# Designing a minibinder against the Anayavirus immunity repressor

A helical phenylalanine is the landmark of this site on the Anayavirus immunity repressor, with side chains from both helices of a 70-residue minibinder gathered around its ring. All structures and outcomes here come from computation, and none of the statements about binding rests on an experiment.

Target sequence: MTVPDDAQRLAAYLGFIVGRPLKQREILEALQMSKTRFYGQRDDGTLIRPDNLVRVARNLNINAVDLLTHFGLIADEEVIACAARIEADPQRPATGRGVKMTEAPTTTRTSHRRPRLSELSVRPEVTPM

Starting binder: EDDEDYYSIEFLKAALAYMIRVIRLRKAGLISKEEMEEEMKRAEDLVAPNPELAEEFREEYRKIIEEEEQ

A model of the two together, with the target as the first chain:
């Protein structure tokens, strides 16, 4: 039985967040990394680092802060403190720059990006006539 | 190469670690109780296809909740 390594830890969490198993090729594409480089960084202990995690998060459309925090690169307390500051002062006076950093442009919760990959009910074996 | 069980111990650990952070966010008031319950349901649905993993997830999650309430 092998001891889990950083590649296994990464794949497991990405699969959990994405909601399905990810093949190695998908992970390599999201990292924009060759297989040789991937295993080299795994072995050197440099795979789990900020630039890799931000890149893979963006390419998989998952929250980069969540990923960084899960792997311990950002402490939970730092995230909470930052969020509390934003909530206490959601709009700060701009010094002449676009200060409207709002994720939710309106109160409509649009969020809808749940077309799970491929829709559960779509069976690939359904062939056209 | 990726024939390892998707429902491995590492997957269980990932799900539990995620839920620990969800609980912390709830305690900090950053997400609602309803949002936390939605995340729990999502985690349960993800482990459900493997009954042994699902049982272990529920047992470990219960221990986590008991510790946080103490």
């Amino acid at each position: 039985m092998t001891v889990p390594d950083d590649a296994q830890r990464l794949a497991a969490y990405l699969g959990f967040i994405v909601g399905r198993p990810l093949k190695q090729r998908e992970i390599l594409e999201a990292l924009q990394m060759s297989k040789t480089r991937f295993y080299g960084q795994r072995d050197d202990g440099t795979l789990i680092r900020p630039d890799n995690l931000v890149r893979v998060a963006r390419n998989l459309n998952i929250n980069a802060v969540d990923l960084l925090t899960h792997f311990g690169l950002i402490a939970d307390e730092e995230v909470i403190a930052c969020a509390a500051r934003i909530e206490a002062d959601p709009q700060r006076p701009a010094t002449g720059r676009g200060v409207k950093m709002t994720e939710a442009p309106t109160t409509t919760r649009t969020s809808h990006r749940r077309p799970r990959l491929s829709e559960l009910s779509v069976r690939p074996e359904v062939t056209p006539m | 190469e990726d024939d390892e069980d998707y429902y491995s111990i590492e997957f269980l650990k990932a799900a539990l670690a995620y839920m620990i952070r969800v609980i912390r966010l709830r305690k900090a008031g950053l997400i609602s109780k309803e949002e936390m319950e939605e995340e729990m349901k999502r985690a349960e649905d993800l482990v459900a296809p493997n009954p042994e993993l699902a049982e272990e997830f529920r047992e470990e999650y219960r221990k986590i909740i008991e510790e946080e309430e103490q």

That phenylalanine is the target's F16. It is contacted by F11, A15 and Y18 of the binder's first helix, and by A43 and L46 of the second. Further along the first helix, binder R21 and R24 meet target aspartates D66 and D76, while binder A28 and L30 rest on target I80. Each round applies its changes to the current lead, initially the starting binder, and is compared with it.

## Round 1: A15F+R21S

A15F+R21S scores far below the starting binder. In the parent, binder A15 sits against target F16. Binder R21 hydrogen-bonds to target Y13, forms a salt bridge with D66, and lies against T69, H70 and D76. The variant has no reliable predicted placement, so its contacts are unknown. Serine is probably too short to replace arginine, and phenylalanine may crowd F16, but the effects cannot be separated.

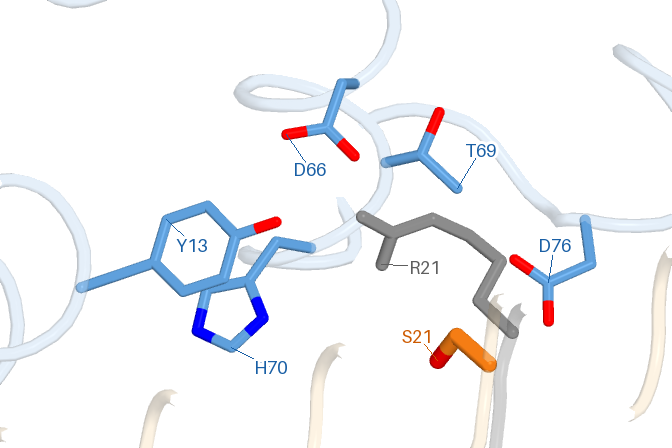
R21S laid onto the earlier pose near target Y13, D66, T69, H70 and D76, with the old side chain gray, the new one orange and target residues blue. Only one of the repeated predictions is pictured each time, with dashes for its possible hydrogen bonds; the text follows the consensus of the predictions, so the two can differ.

## Round 2: A14P+R42I

A14P+R42I ranks much lower than the current lead. Binder A14 normally touches target Y13, and R42, in the second helix, hydrogen-bonds to the backbone of target F16 and I17. No dependable complex emerges with the changes. Proline tends to disrupt a helix and an isoleucine side chain cannot donate hydrogen bonds, so either could be responsible.

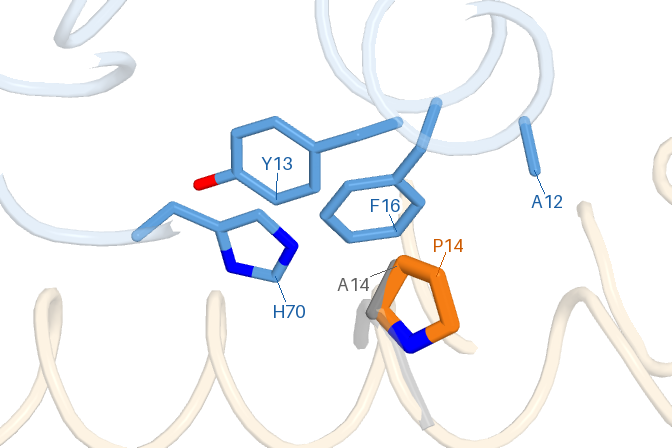
A14P with target A12, Y13, F16 and H70.

## Round 3: E4Q+R21M

With E4Q+R21M, the design again falls far below the current lead. Binder position 4, in the N-terminal loop, has no stable contact before or after. Binder M21 lies against target T69, D76 and V79 but lacks arginine's links to Y13 and D66. The binder shifts, bringing its L30 to target E87 and its I31 to target L117. Methionine offers length without charge, which suggests that filling the space is not enough here.

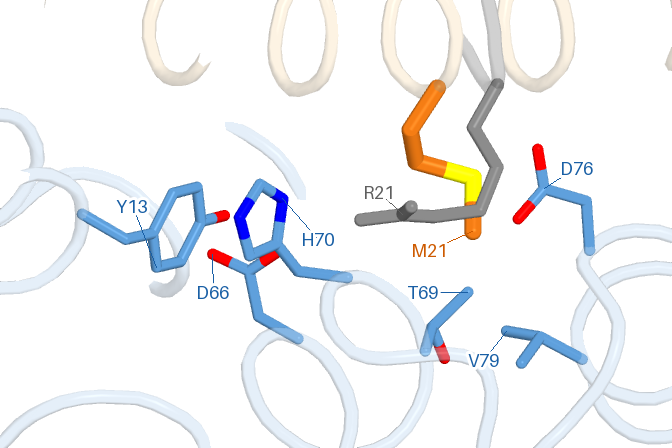
R21M with target Y13, D66, T69, H70, D76 and V79.

## Round 4: E4A+R21S

E4A+R21S ranks far lower than the current lead. As in round 1, the binder's position on the target becomes uncertain. Binder E4 has no lasting contact to lose, so the likelier cause is removing R21 and its bonds to target Y13 and D66.

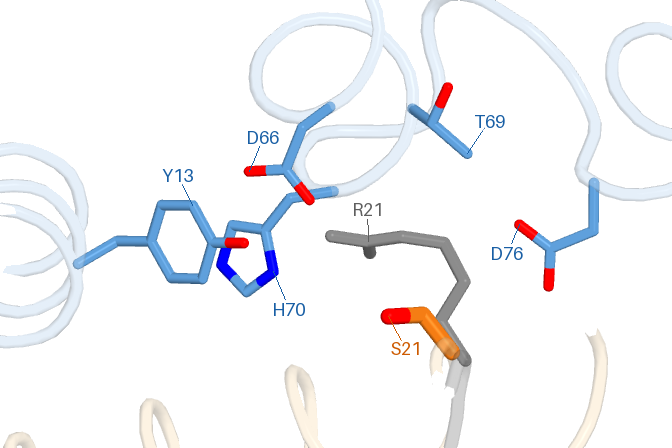
R21S laid onto the earlier pose, with target Y13, D66, T69, H70 and D76.

## Round 5: L25W+L30W

The score for L25W+L30W is far below that of the current lead. Binder L25, late in the first helix, only grazes target I80, while L30 in the following loop covers I80 and A83. After the changes, W25 hydrogen-bonds to target D76, and W30 contacts D76, E77 and I80.

The binder moves and picks up contacts elsewhere, including a hydrogen bond from its R21 to target T69. However, binder Y6 loses its hydrogen bonds to the backbone of target G15 and R20. The paired tryptophans may be too bulky for the original seating.

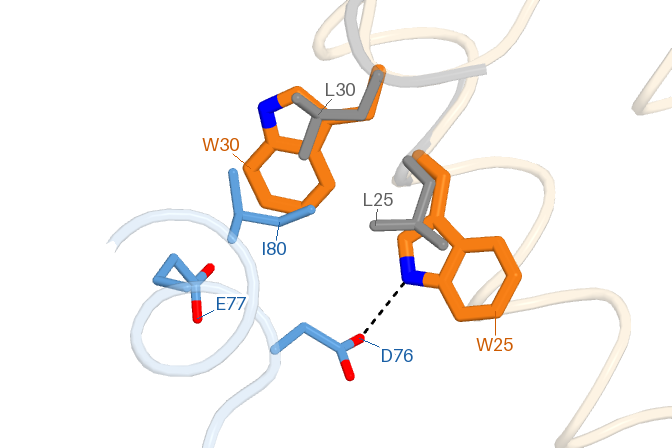
L25W+L30W with target D76, E77 and I80, the old binder laid onto the new pose.

## Round 6: Y18F+L46W

Y18F+L46W ranks much lower than the current lead. Binder Y18 had rested on target Y13, F16 and I17, and binder L46 on F16 and G19. The variant yields no trustworthy arrangement. Y18F removes only a hydroxyl, whereas L46W adds a large ring beside F16, so crowding is a plausible but untested explanation.

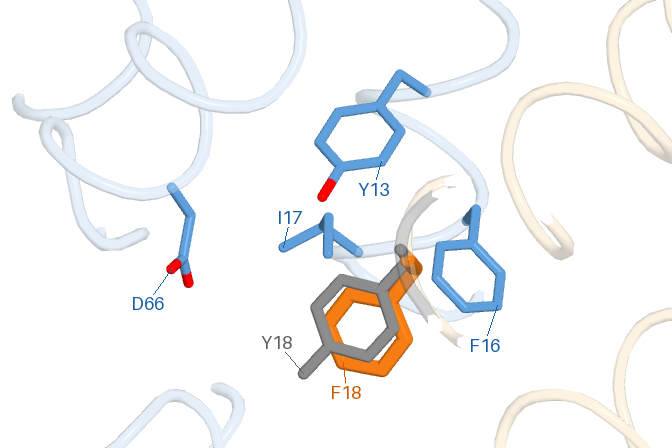
Y18F with target Y13, F16, I17 and D66.

## Round 7: D2Q+A15I

D2Q+A15I comes in far below the current lead. The faint contact between binder D2 and target K23 disappears. Binder I15 still touches target F16, but the binder shifts and its A43 loses that ring. Together with A15F, this suggests that position 15 has little room for a larger side chain.

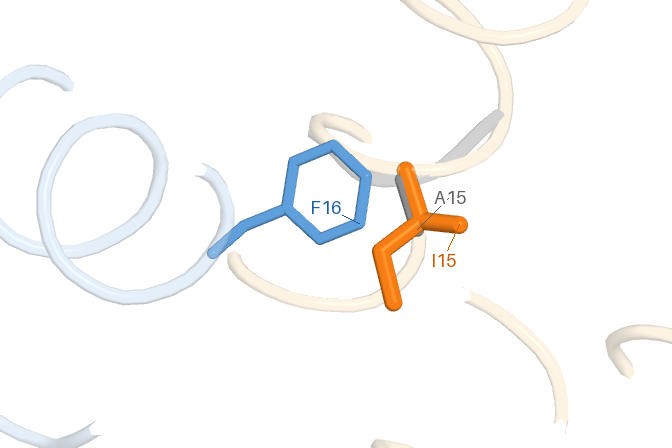
A15I with target F16, the old binder laid onto the new pose.

## Round 8: E10F+L46V

For E10F+L46V, the ranking is far lower than the current lead's. Binder F10, early in the first helix, keeps glutamate's contact with target P4 and adds Q8. The shorter binder V46 keeps target F16 but no longer reaches G19. In the shifted complex, binder F11 gains target G15 and P21, while binder Y6 loses its hydrogen bonds to the target backbone. The new packing apparently does not make up for what is disturbed.

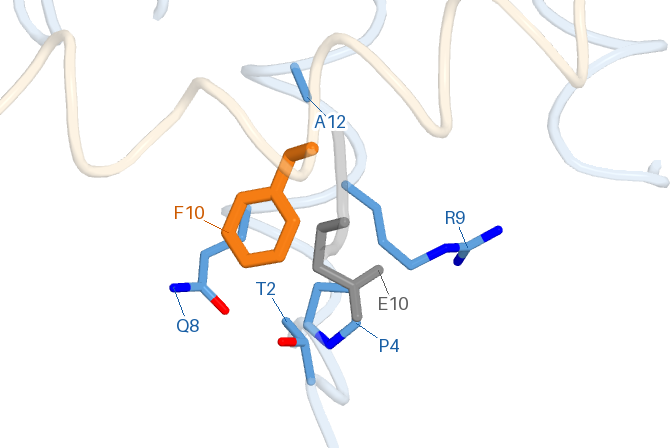
E10F with target T2, P4, Q8, R9 and A12.

## Round 9: F11M+L46E

F11M+L46E scores below the current lead. Both binder positions keep their partners, M11 on target F16 and E46 on F16 and G19. The binder nevertheless moves, with its Y7 meeting target A12 and P21 and its Y6 losing the bonds to the G15 and R20 backbone. Replacing a ring with a flexible chain, or placing a charge against nonpolar surface, could each worsen the fit.

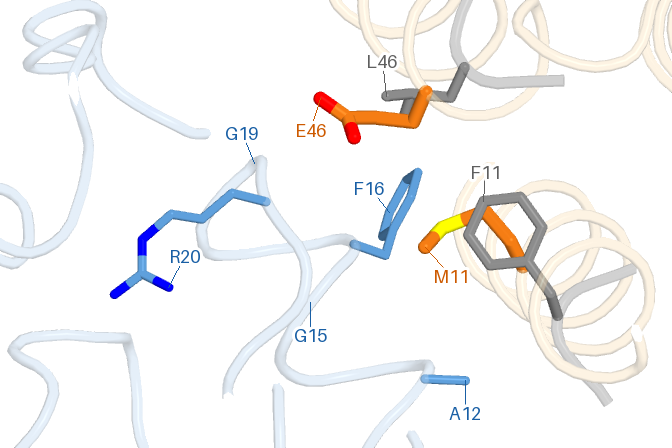
F11M+L46E with target A12, G15, F16, G19 and R20.

## Round 10: R42A+A43E

R42A+A43E ranks far lower than the current lead. No convincing complex is predicted. Alanine cannot reproduce binder R42's hydrogen bonds to the backbone of target F16 and I17, and glutamate puts bulk and charge where binder A43 touched F16. Backbone carbonyls near the end of a helix are good partners for arginine, which may explain why both variants lacking R42 fare poorly.

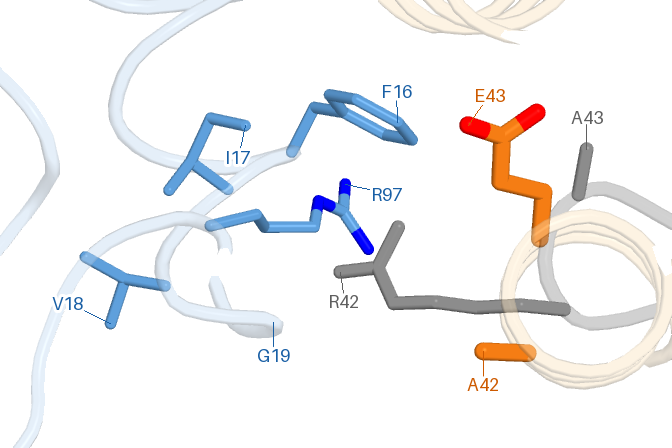
R42A+A43E with target F16, I17, V18, G19 and R97.

## Round 11: E10D+L30I

The conservative pair E10D+L30I scores below the current lead. Binder D10 leaves target P4 and only brushes Q8 and A12. Binder I30 covers target I80 and A83 just as leucine did. The binder shifts, but these modest contact differences do not clearly explain the drop.

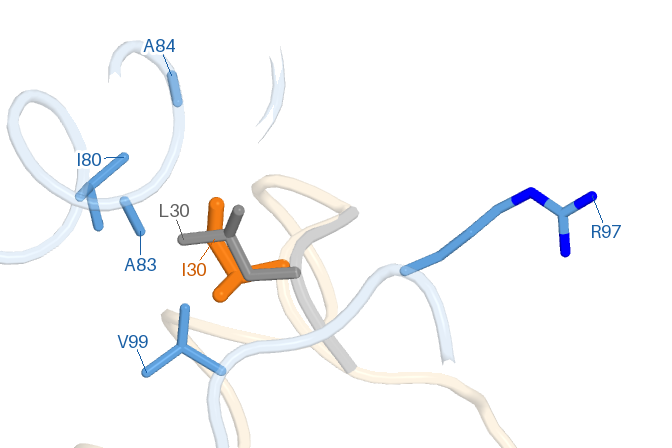
L30I with target I80, A83, A84, R97 and V99, the old binder laid onto the new pose.

## Round 12: L25Y+D45R

L25Y+D45R scores above the current lead. Where binder L25 scarcely reached target I80, Y25 lies against V79, I80 and M101. Binder position 45, in the second helix, has no stable contact as aspartate or arginine. Elsewhere, binder Y18 gains target M101 and T102, binder V22 gains M101, and binder Y6 loses its bond to the target R20 backbone.

Tyrosine seems to fill a hydrophobic patch that leucine left open, whereas the tryptophan of round 5 met D76. An indirect effect of R45 remains possible. Both changes carry forward into the new current lead.

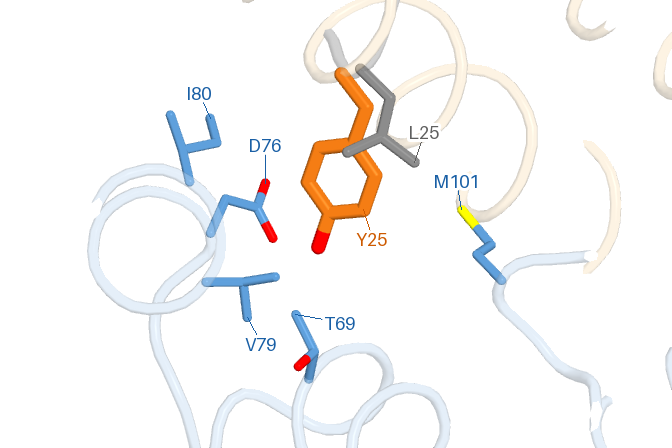
L25Y with target T69, D76, V79, I80 and M101.

## Round 13: Y18R+E35V

Y18R+E35V ranks lower than the new lead. Binder R18 keeps target F16 and I17, hydrogen-bonds to Y13 and forms a salt bridge with D66, but gives up M101 and T102. Binder V35, in the second helix, loses the salt bridge that E35 made with target R97. Binder V22 and Y25 also leave target M101. The added polar bonds apparently do not repay these losses.

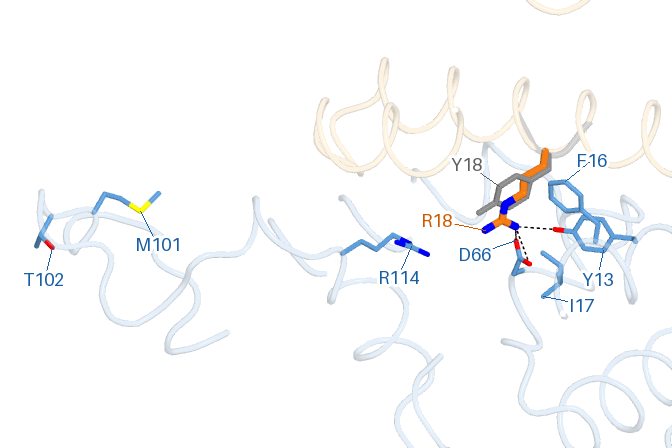
Y18R with target Y13, F16, I17, D66, M101, T102 and R114.

## Round 14: D3E+R21M

Adding D3E+R21M puts the score below the current lead's. Binder position 3, in the loop, has no lasting contact either way. Binder M21 touches target D66 and T69 without the salt bridge or the hydrogen bond to Y13. Binder Y18 and V22 also lose target M101. As in round 3, a nonpolar chain seems a poor substitute in this polar spot.

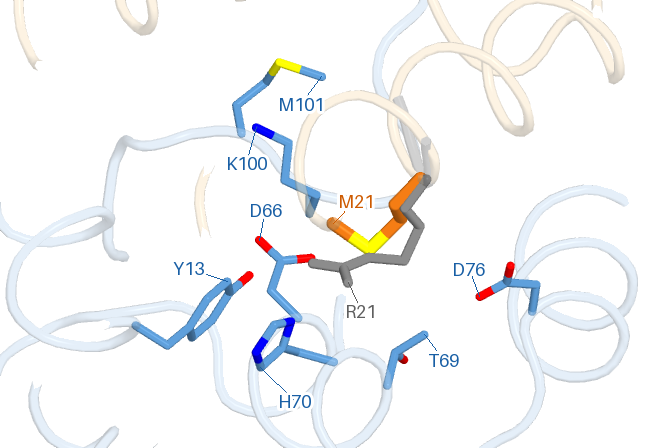
R21M with target Y13, D66, T69, H70, D76, K100 and M101.

## Round 15: D5M+Y7S

D5M+Y7S ranks higher than the current lead. Neither of these binder loop positions had a stable contact. Now M5 nestles against target A11, Q24, I27 and F38, and S7 makes a backbone hydrogen bond to target Q8. The binder shifts, with its Y6 gaining target A11 and A12, its E10 gaining target Q8, and its V22 leaving target M101.

Methionine plausibly suits this largely nonpolar patch better than a charged aspartate, and the small serine may let the loop settle. Neither is tested alone, and both join the current lead.

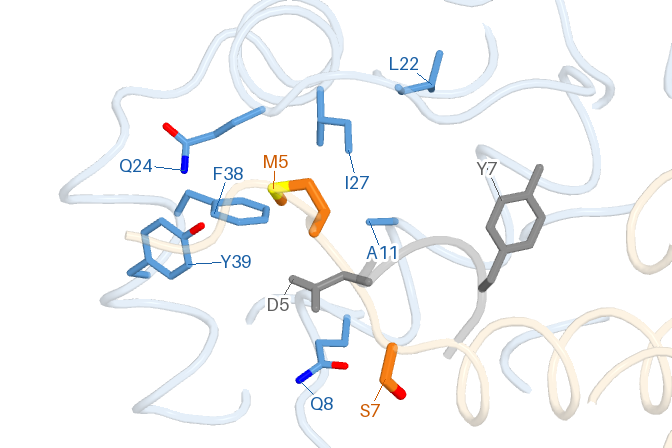
D5M+Y7S with target Q8, A11, L22, Q24, I27, F38 and Y39, the old binder laid onto the new pose.

## Round 16: R24Y+L46K

R24Y+L46K scores below the current lead. Binder Y24 trades arginine's salt bridge with target D76 for packing on D76 and I80 and a hydrogen bond to E77. Binder K46 keeps target F16 and G19 and bonds to the backbone of F16 and I17, while binder R42 loses its own bond to F16. Binder S7 and E10 let go of target Q8. Lysine may be competing with R42, though the lost salt bridge could matter as much.

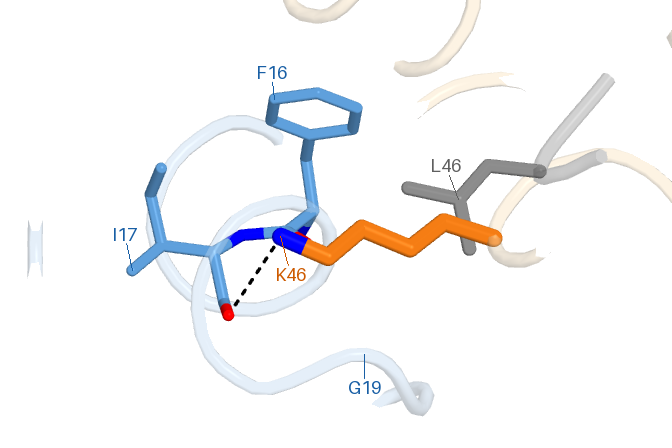
L46K with target F16, I17 and G19.

## Round 17: K13E+E38R

K13E+E38R ranks about level with the current lead. Neither binder position, one in each helix, had a stable contact; E13 now just grazes target P4, and R38 has none. Binder E10, V22 and G29 gain contacts with target P4, M101 and R97 respectively, while binder S7 loses its bond to target Q8. These charge reversals seem too peripheral to matter, and they are not kept.

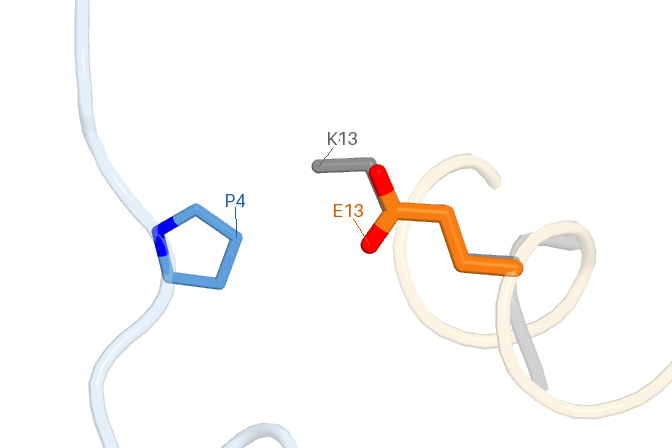
K13E with target P4.

## The final design: D5M+Y7S+L25Y+D45R

The best design overall comes from round 15. It scores far above the starting binder and has a confidently predicted interface.

Final binder: EDDEMYSSIEFLKAALAYMIRVIRYRKAGLISKEEMEEEMKRAERLVAPNPELAEEFREEYRKIIEEEEQ

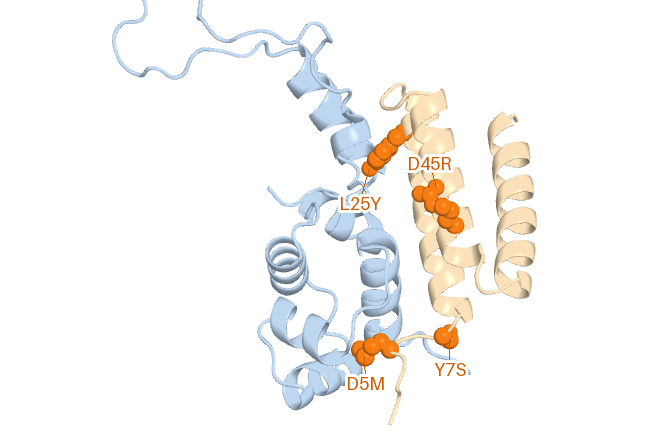
The final complex, with the target pale blue, the binder pale orange and side chains that differ from the start as orange spheres.

## What this target wants

The predictions favor a close, nonpolar fit around target F16, with aromatic binder residues at 11 and 18, alanines at 15 and 43, and leucine at 46. Binder A14 adds a small contact with target A12 and Y13. Arginines supply the polar anchors: binder R21 for target Y13 and D66, R24 for D76, and R42 for the backbone of F16 and I17. The evidence is strongest for R21, since every variant replacing it ranks lower.

The favored design also extends its packing at both ends. Binder M5 covers target A11, Q24, I27 and F38, with binder Y6 and S7 beside target Q8. Binder Y25, A28 and L30 cover the patch formed by target V79, I80 and A83. Contacts with target M101 come and go, and are not part of the final interface.

The predictions argue against removing the anchoring arginines, adding bulk or charge beside target F16, putting proline in the first helix, or pairing tryptophans at binder positions 25 and 30. Because all changes come in pairs, these preferences for individual positions remain inferences.